Side-chain variants of an antibody Fv designed against a Siphonobacter DUF4296 protein

The starting design was an antibody Fv modelled against a largely helical surface of a DUF4296 domain-containing protein from Siphonobacter. All structures and binding outcomes described here were computed rather than measured.

Target sequence: MKTRLLLLLLVFGSACSNGPAPPDNLISRENMVQILTDVHLAEQRVSGLRMNTQDSSLIVFESFENKILKKYGADTGAYRVSYTYYMAHPDQFKEIYQGVIDTLTARDERARKQQHTGPDSTSRKPQ

Starting design: VH: QVQLVQSGAEVKKPGSSVKVSCKASGGSFIDSVISWVRQAPGQGLEYLGEVFPLLGSANYNKKFKGRVTITADKSTSTAYMELSSLRSEDTAVYYCARWYWYYSDYDSDGYYWGQGTMVTVSS VL: DVVMTQSPLSLPVTLGQPASISCRSSQSLLDSNGNTNLNWFQQRPGQSPRRLIYKVSNRDSGVPDRFSGSGSGTDFTLKISRVEAEDVGVYYCMQDLQEPLTFGQGTKLEIK

Computed backbone of the complex, before any changes:
């Protein structure tokens, strides 16, 4: 799970300017930012569940991933081909991952503020 | 809306076993963790273990050395805790508690508790 | 096992006054994600426990804002800014960093 995020960061240096043509079901860069942000948070959540085996963690993570994709109206096929497309386009991929980092930073800042000012019931579950 | 309803009180002899049920309604059972906690009269809370219905696997408190078995039946949305080789010090109220492991980046999934099941072990 | 030690074990309080309960863990409750895995539960007389606070300072849904949690590392505090009659009960800290999950001994809050 952390390896997937780290691997994505490591490919930022690829110099491939003319990768494959965009798939018909390409997920937008904006939605890829939100999906990958939620995937990162799911990886953190799974690591906190005190799982006994790596296989158990993978099953739980896949259940999270399916729910995340449903939230954004995407299927696993569209997600996989979009990920492959953006990996082949390093400039676009770099922009997506910067968006992920920015989104995670903004969510962490809101969470700290809510803890210090008292959360309400609507902030306890995803909307 | 989330509700946990446990089986009724039991009186047991030392050396026997007890199996307590915990029926869940509301929410997604498969996306839950069902934990078991007990409380001896006038005493504090003690963790027994938990089950992940999605996986069918459980974690156990080693203190009980294999005397406890925790299971889940997805078809009935029911978790079970069985404690064997009962002793008088196992007299307690046994609680099930449920929370969702479903994604929530900054929110609690909450802990939803059953009403408790009194188990009395006496000769 | 992580040992959770509460003080005081008995806490008589006058209505409207503040109350403070301390909990100490035998080891740090910080996980690799940067979360501190410390929870507070309330058990009113004759009732099942109820979680008040998770991850040190986050209130659960429906918990009044007079309850607050703080602390870091191994030292944690639950505060009630103004005690009300409905706050009578036993309060437990609990760690969920590692198996087995362990509770403090409990603090019985009573109205003087």
């Amino acid at each position: 799970m952390k390896t997937r995020l780290l691997l994505l960061l490591l490919v930022f240096g690829s110099a491939c300017s003319n990768g494959p043509a965009p798939p018909d079901n390409l997920i937008s860069r904006e939605n890829m930012v939100q999906i990958l942000t939620d995937v990162h948070l799911a990886e953190q959540r799974v690591s906190g569940l005190r799982m006994n085996t790596q296989d158990s963690s993978l099953i739980v993570f896949e259940s999270f991933e399916n729910k995340i994709l449903k939230k954004y109206g995407a299927d696993t096929g569209a997600y996989r081909v979009s990920y492959t497309y953006y990996m082949a386009h390093p400039d676009q991929f770099k922009e997506i991952y910067q968006g992920v980092i920015d989104t995670l930073t903004a969510r962490d800042e809101r969470a700290r503020k809510q803890q210090h000012t008292g959360p309400d019931s609507t902030s306890r579950k995803p909307q | 809306q989330v509700q946990l309803v446990q089986s009724g009180a039991e009186v047991k002899k030392p050396g026997s076993s007890v199996k307590v049920s915990c029926k869940a309604s509301g929410g997604s059972f498969i996306d839950s963790v069902i934990s078991w906690v007990r409380q001896a009269p006038g005493q504090g809370l003690e963790y027994l273990g938990e089950v992940f219905p999605l996986l069918g696997s459980a974690n156990y408190n080693k203190k009980f050395k294999g005397r406890v078995t925790i299971t889940a039946d997805k078809s009935t949305s029911t978790a079970y805790m069985e404690l064997s080789s009962l002793r008088s010090e196992d007299t307690a109220v046994y609680y099930c508690a449920r929370w969702y492991w479903y994604y929530s980046d900054y929110d609690s999934d909450g802990y939803y508790w059953g009403q408790g099941t009194m188990v009395t072990v006496s000769s | 096992d992580v040992v959770m030690t509460q003080s005081p074990l008995s806490l008589p309080v006058t209505l409207g006054q503040p109350a403070s309960i301390s909990c100490r863990s035998s080891q740090s409750l910080l996980d690799s994600n940067g979360n501190t895995n410390l929870n507070w539960f309330q058990q009113r007389p004759g009732q099942s426990p109820r979680r008040l606070i998770y991850k040190v300072s986050n209130r659960d849904s429906g918990v009044p804002d007079r309850f607050s949690g703080s602390g870091s590392g191994t030292d944690f505090t639950l505060k009630i800014s103004r005690v009300e009659a409905e706050d009578v009960g036993v309060y437990y800290c609990m760690q969920d960093l590692q198996e087995p999950l362990t509770f403090g001994q409990g603090t019985k809050l009573e109205i003087k």

Residues are numbered sequentially along each chain, not by an antibody convention. In CDR-H3, heavy-chain W99, W101 and Y103 covered a mostly nonpolar patch that included target L41, A42, L49, V60 and F64. In CDR-H2, heavy-chain F52, L54 and L55 lay over target M51, S56, I59 and V60. Salt bridges joined heavy-chain D31 to target K67, heavy-chain D109 to target R45, and both heavy-chain E50 and light-chain E99 to target R50. Each variant was made from, and compared with, the best design so far, termed the template.

With heavy-chain W101L, predicted affinity improved over the starting design. Leucine kept the tryptophan's contacts with target L49 and F64 but not V60, and the pose shifted to bring heavy-chain L54 against target S63. The smaller nonpolar side chain may have let the Fv settle more comfortably on this patch. The variant became the template.

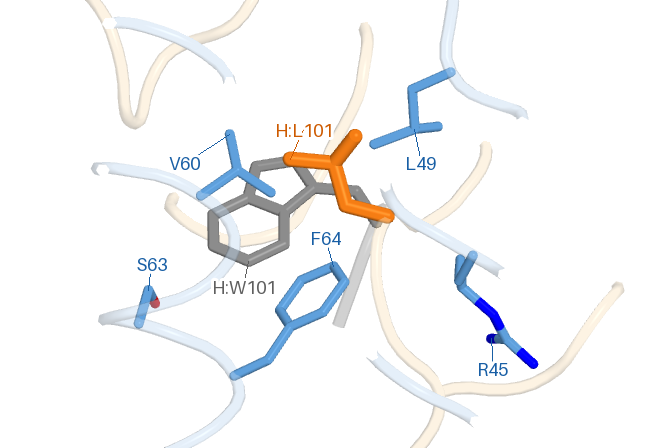
Heavy-chain W101L, with the old side chain in gray, the new one in orange, and target R45, L49, V60, S63 and F64 in blue. Dashes in these pictures mark polar contacts in a single prediction; some don't hold up in repeat predictions, and the text doesn't count them.

Heavy-chain D31L and D105V together made the predicted hold on the target far looser. No reliable pose was obtained. In the template, D31 of CDR-H1 had paired with target K67, whereas D105 of CDR-H3 had no consistent partner. Leucine cannot form that salt bridge, but the effects of the two changes could not be separated, and neither was kept.

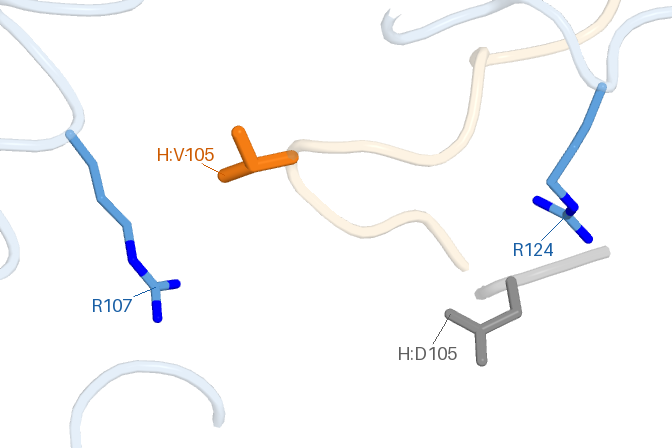
Heavy-chain D105V, laid onto the template's pose, with target R107 and R124.

The heavy-chain W99M variant showed essentially no change in computed affinity. Tryptophan had rested on target L49, while methionine only grazed target R45, and the shifted pose lost contacts with target S63 and Q115. The large ring at this CDR-H3 position therefore seemed dispensable. The template was unchanged.

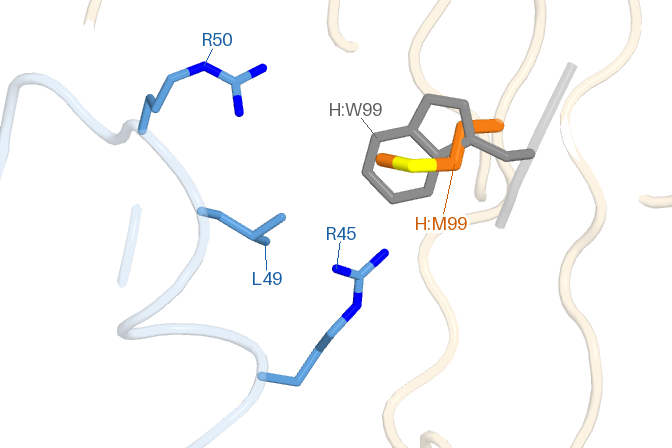
Heavy-chain W99M with target R45, L49 and R50.

Carrying light-chain S32Y, the modelled complex appeared about as stable as the template. This CDR-L1 serine had only brushed target M1, and tyrosine found no lasting partner, so its added surface apparently went unused. The change was not adopted.

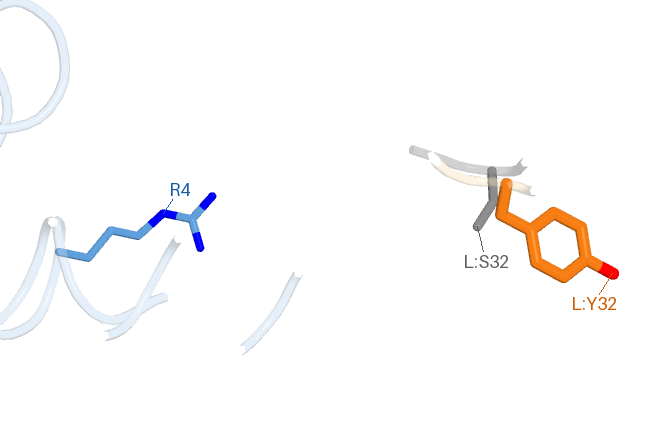
Light-chain S32Y with target R4.

Heavy-chain L101V combined with light-chain D60I was predicted to disfavor complex formation. Valine lost the leucine's packing against target L49 and F64, and heavy-chain W99 also left target L49, although heavy-chain Y100 gained contact with target R45. Light-chain position 60, in CDR-L2, made no stable contact in either form. The shorter valine was thus the likelier cause, though it was not tested alone. Both changes were dropped.

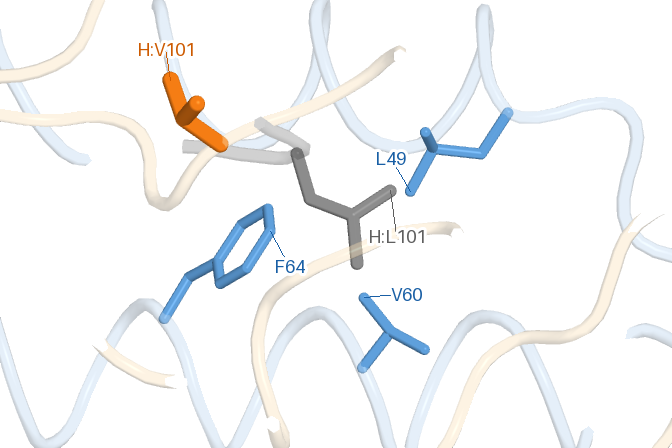
Heavy-chain L101V with target L49, V60 and F64.

For heavy-chain E50Q, predicted binding was flat. The neutral amide gave up the CDR-H2 salt bridge to target R50, and contacts elsewhere with target S47, M51 and Q115 lapsed as the pose moved. These losses did not account for the even result, although light-chain E99 may have sufficed to pair with the arginine. The glutamate was kept.

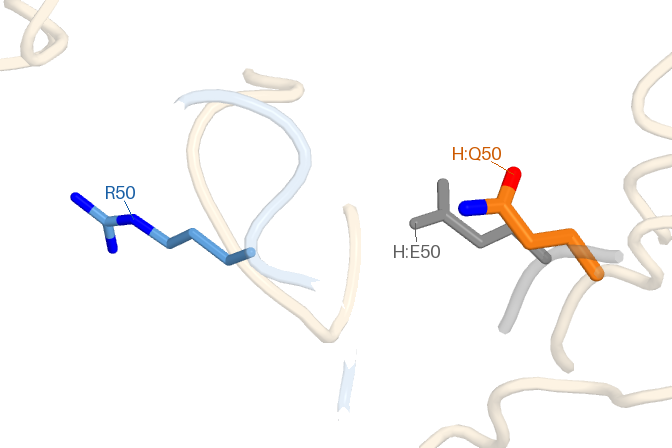
Heavy-chain E50Q with target R50.

With heavy-chain Y102I, computed affinity diminished relative to the template. The CDR-H3 tyrosine had lain against target F64 and K67, whereas isoleucine made only glancing contact with target R45 and F64. A branched aliphatic side chain probably could not cover this helical surface as a flat ring did. The variant was set aside.

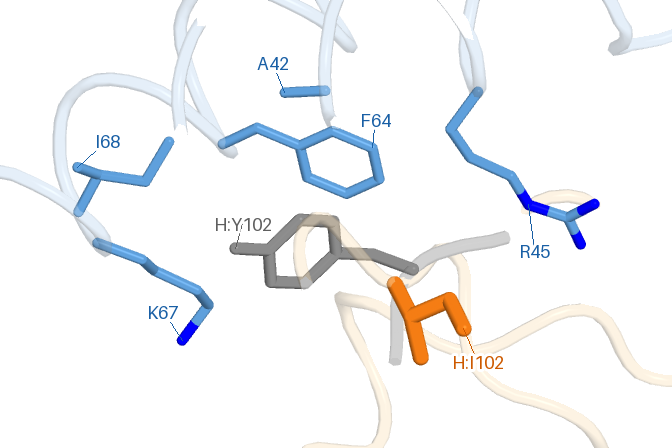
Heavy-chain Y102I with target A42, R45, F64, K67 and I68.

Heavy-chain W99M and S104D together tightened the predicted hold on the target. Methionine again gave up the packing on target L49, while aspartate formed a salt bridge with target R107 from a CDR-H3 position where serine had no regular partner. Because W99M alone had been neutral on the same template, the gain most plausibly came from S104D and its new charge pair. Both changes were carried forward.

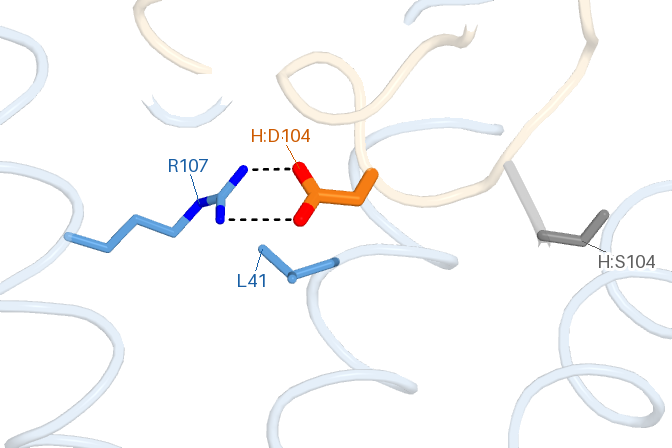
Heavy-chain S104D with target R107 and L41, the earlier binder laid onto the new pose.

The heavy-chain L101T variant showed a loss in predicted affinity. Threonine still reached target L49 but no longer F64, and heavy-chain D31 ceased to pack against target K67. A new backbone hydrogen bond from heavy-chain Y100 to target R45 apparently did not compensate. Taken with the tryptophan and valine variants, this suggested a site suited to a nonpolar side chain of intermediate size. Leucine was retained.

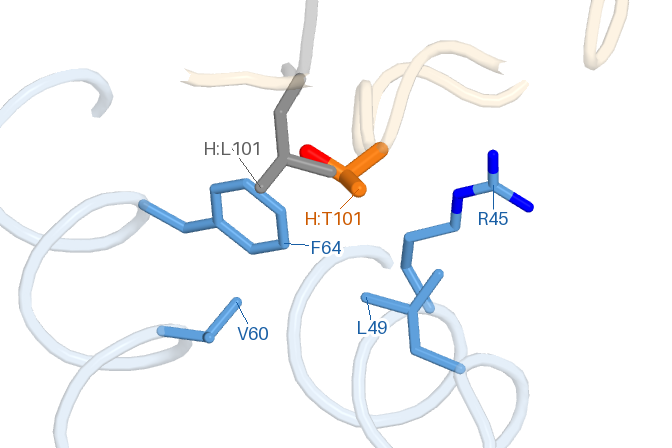
Heavy-chain L101T with target R45, L49, V60 and F64.

With light-chain S57T, the modelled complex appeared as stable as the template. Serine and threonine alike only skimmed target Q115 from CDR-L2, leaving the extra methyl group little to do. The template stayed as it was.

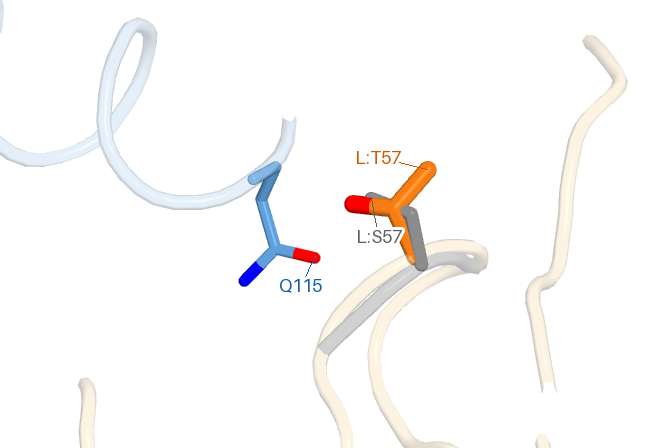
Light-chain S57T with target Q115, the earlier binder laid onto the new pose.

Heavy-chain Y102H was predicted to leave complex formation largely unaffected. Histidine preserved the backbone hydrogen bond to target R45 but lost the packing on target K67, while heavy-chain D104 gained contact with target L41. Set beside the isoleucine result, this suggested that a flat aromatic ring mattered more than tyrosine in particular. The change was not carried forward.

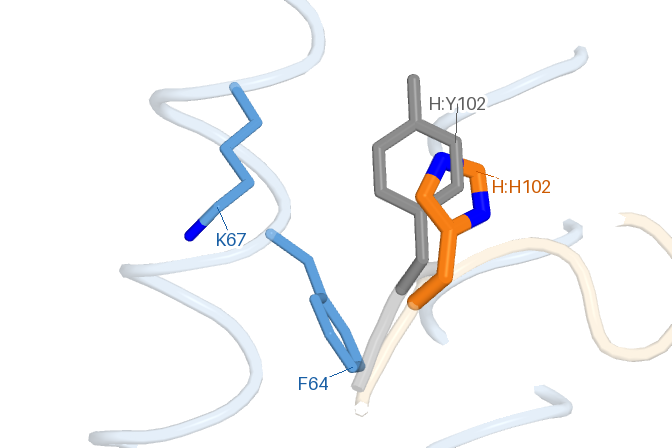
Heavy-chain Y102H with target F64 and K67.

For heavy-chain D31N together with Y102E, predicted binding was down. Asparagine lost the salt bridge and packing with target K67, and the new glutamate took over the charge pairing without the tyrosine's packing. In the shifted pose, heavy-chain D104 also lost its bridge to target R107. Any of these losses could have contributed, and neither change was kept.

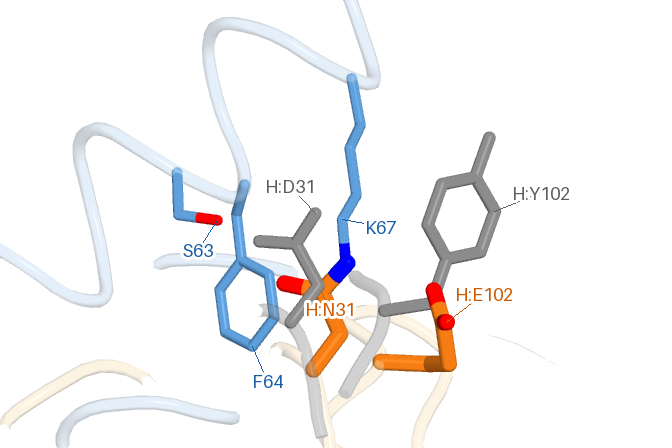
Heavy-chain Y102E and D31N with target S63, F64 and K67.

With heavy-chain F52L and light-chain L101Q, computed affinity remained near that of the template. The first change removed CDR-H2 packing on target M51, and the second removed CDR-L3 packing on target R50. Heavy-chain N59 also lost its hydrogen bond to target N52. New contacts from heavy-chain D31 to target S63 and from heavy-chain Y100 to target K67 may have offset this. The template was retained.

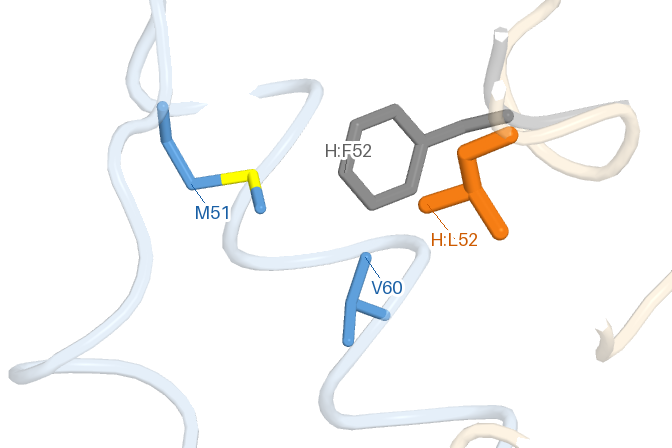
Heavy-chain F52L with target M51 and V60.

Heavy-chain L55Q with light-chain S57L left the predicted hold neither tighter nor looser. Glutamine stayed against target S56 and I59 but lost M51 and V60, while the light-chain leucine came to rest on target Q114. A loss at one site may have balanced a gain at the other, or both may have mattered little. Neither change was adopted.

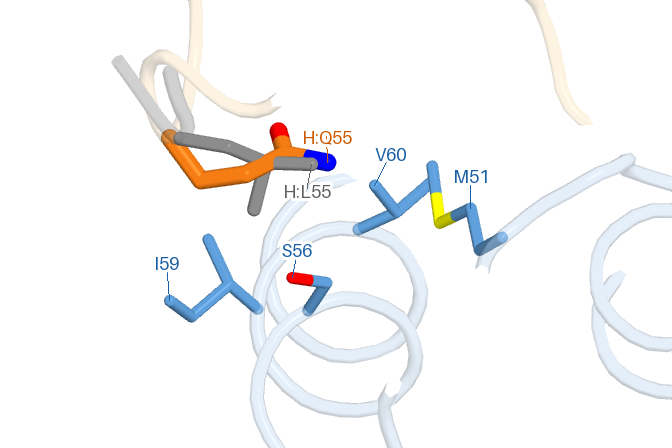
Heavy-chain L55Q with target M51, S56, I59 and V60.

The heavy-chain Y103N variant showed a loss in computed affinity. Tyrosine had hydrogen-bonded to target D38 and K71 and nestled against target D38, A42, F64 and I68. Asparagine maintained none of these contacts, and the neighboring heavy-chain D104 lost its salt bridge to target R107. The small amide was presumably too short and polar to fill this site. Tyrosine was kept.

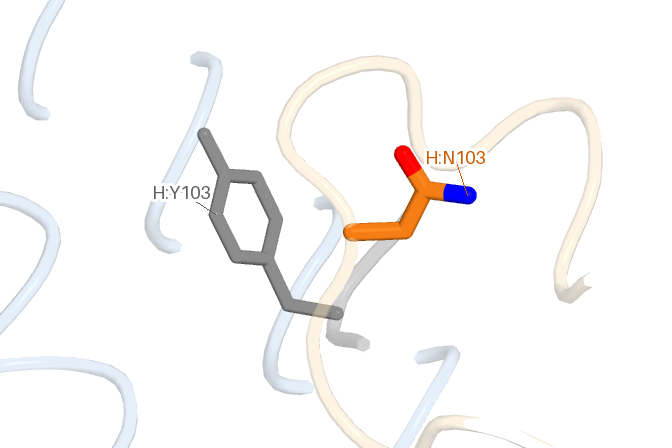
Heavy-chain Y103N, the earlier binder laid onto the new pose.

Carrying heavy-chain Y100T, the modelled complex appeared more stable than the template. Tyrosine had only grazed target K67, whereas the threonine backbone hydrogen-bonded to target R45. Heavy-chain L101 gained packing on target V60, and heavy-chain Y103 and D104 on target L41, although some contact with target K67 and K71 was lost. The same backbone bond had appeared in less favorable variants, so closer seating of CDR-H3 after removal of an underused ring seemed the better explanation. This variant became the template.

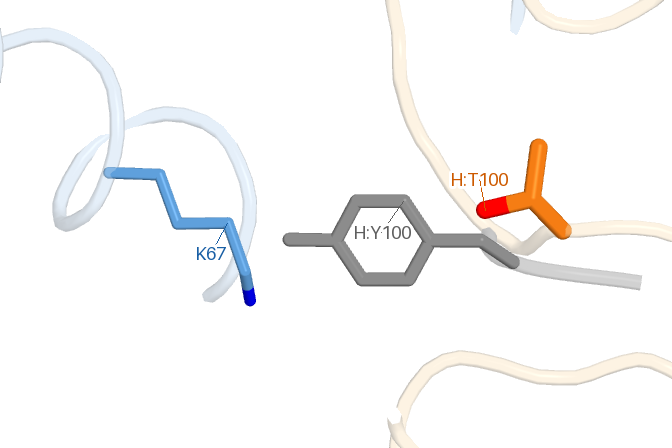
Heavy-chain Y100T with target K67.

For heavy-chain N59T, predicted binding was down. This CDR-H2 asparagine had made only marginal contact with target R50 and N52, and threonine only with N52. As the pose moved, heavy-chain Y103 exchanged packing on target L41 for a hydrogen bond to target K71, and heavy-chain D105 replaced Y106 against target R45. These exchanges did not clearly explain the result. The change was dropped.

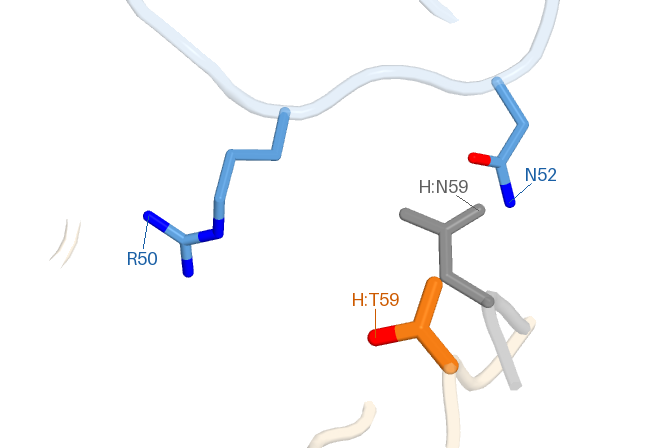
Heavy-chain N59T with target R50 and N52.

The best design overall carried heavy-chain W99M, Y100T, W101L and S104D. It was predicted to bind far better than the starting design, and its interface was modelled with confidence.

Final design: VH: QVQLVQSGAEVKKPGSSVKVSCKASGGSFIDSVISWVRQAPGQGLEYLGEVFPLLGSANYNKKFKGRVTITADKSTSTAYMELSSLRSEDTAVYYCARMTLYYDDYDSDGYYWGQGTMVTVSS VL: DVVMTQSPLSLPVTLGQPASISCRSSQSLLDSNGNTNLNWFQQRPGQSPRRLIYKVSNRDSGVPDRFSGSGSGTDFTLKISRVEAEDVGVYYCMQDLQEPLTFGQGTKLEIK

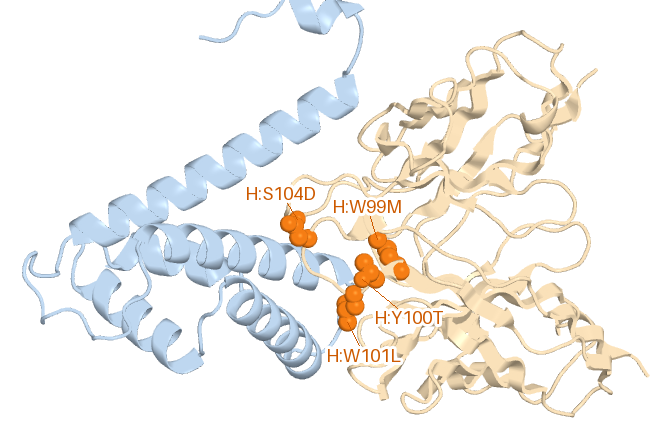
The whole final complex, with the target in pale blue, the binder in pale orange, and side chains that differ from the starting design as orange spheres.

Overall, the predictions favored an interface carried by CDR-H3 on the target's helices. On the heavy chain, they favored a medium-sized nonpolar residue at 101 against target L49, V60 and F64, an aromatic ring at 102, and tyrosine at 103 against target D38, A42, F64 and I68. They also favored threonine over tyrosine at heavy-chain 100, and an acidic residue at heavy-chain 104 facing target R107. Around this core, heavy-chain D31 paired with target K67, heavy-chain L54 and L55 covered target I59 and V60, and light-chain E99 paired with target R50, though their individual contributions were not isolated. Heavy-chain positions 50, 52, 55 and 99 and light-chain positions 32, 57 and 101 tolerated the changes tried, some only tested in pairs. The predictions argued against short β-branched residues at heavy-chain 101, loss of the ring at heavy-chain 102 or 103, and threonine at heavy-chain 59. Less certainly, because it was only changed alongside other residues, they argued against removing the charge of heavy-chain D31.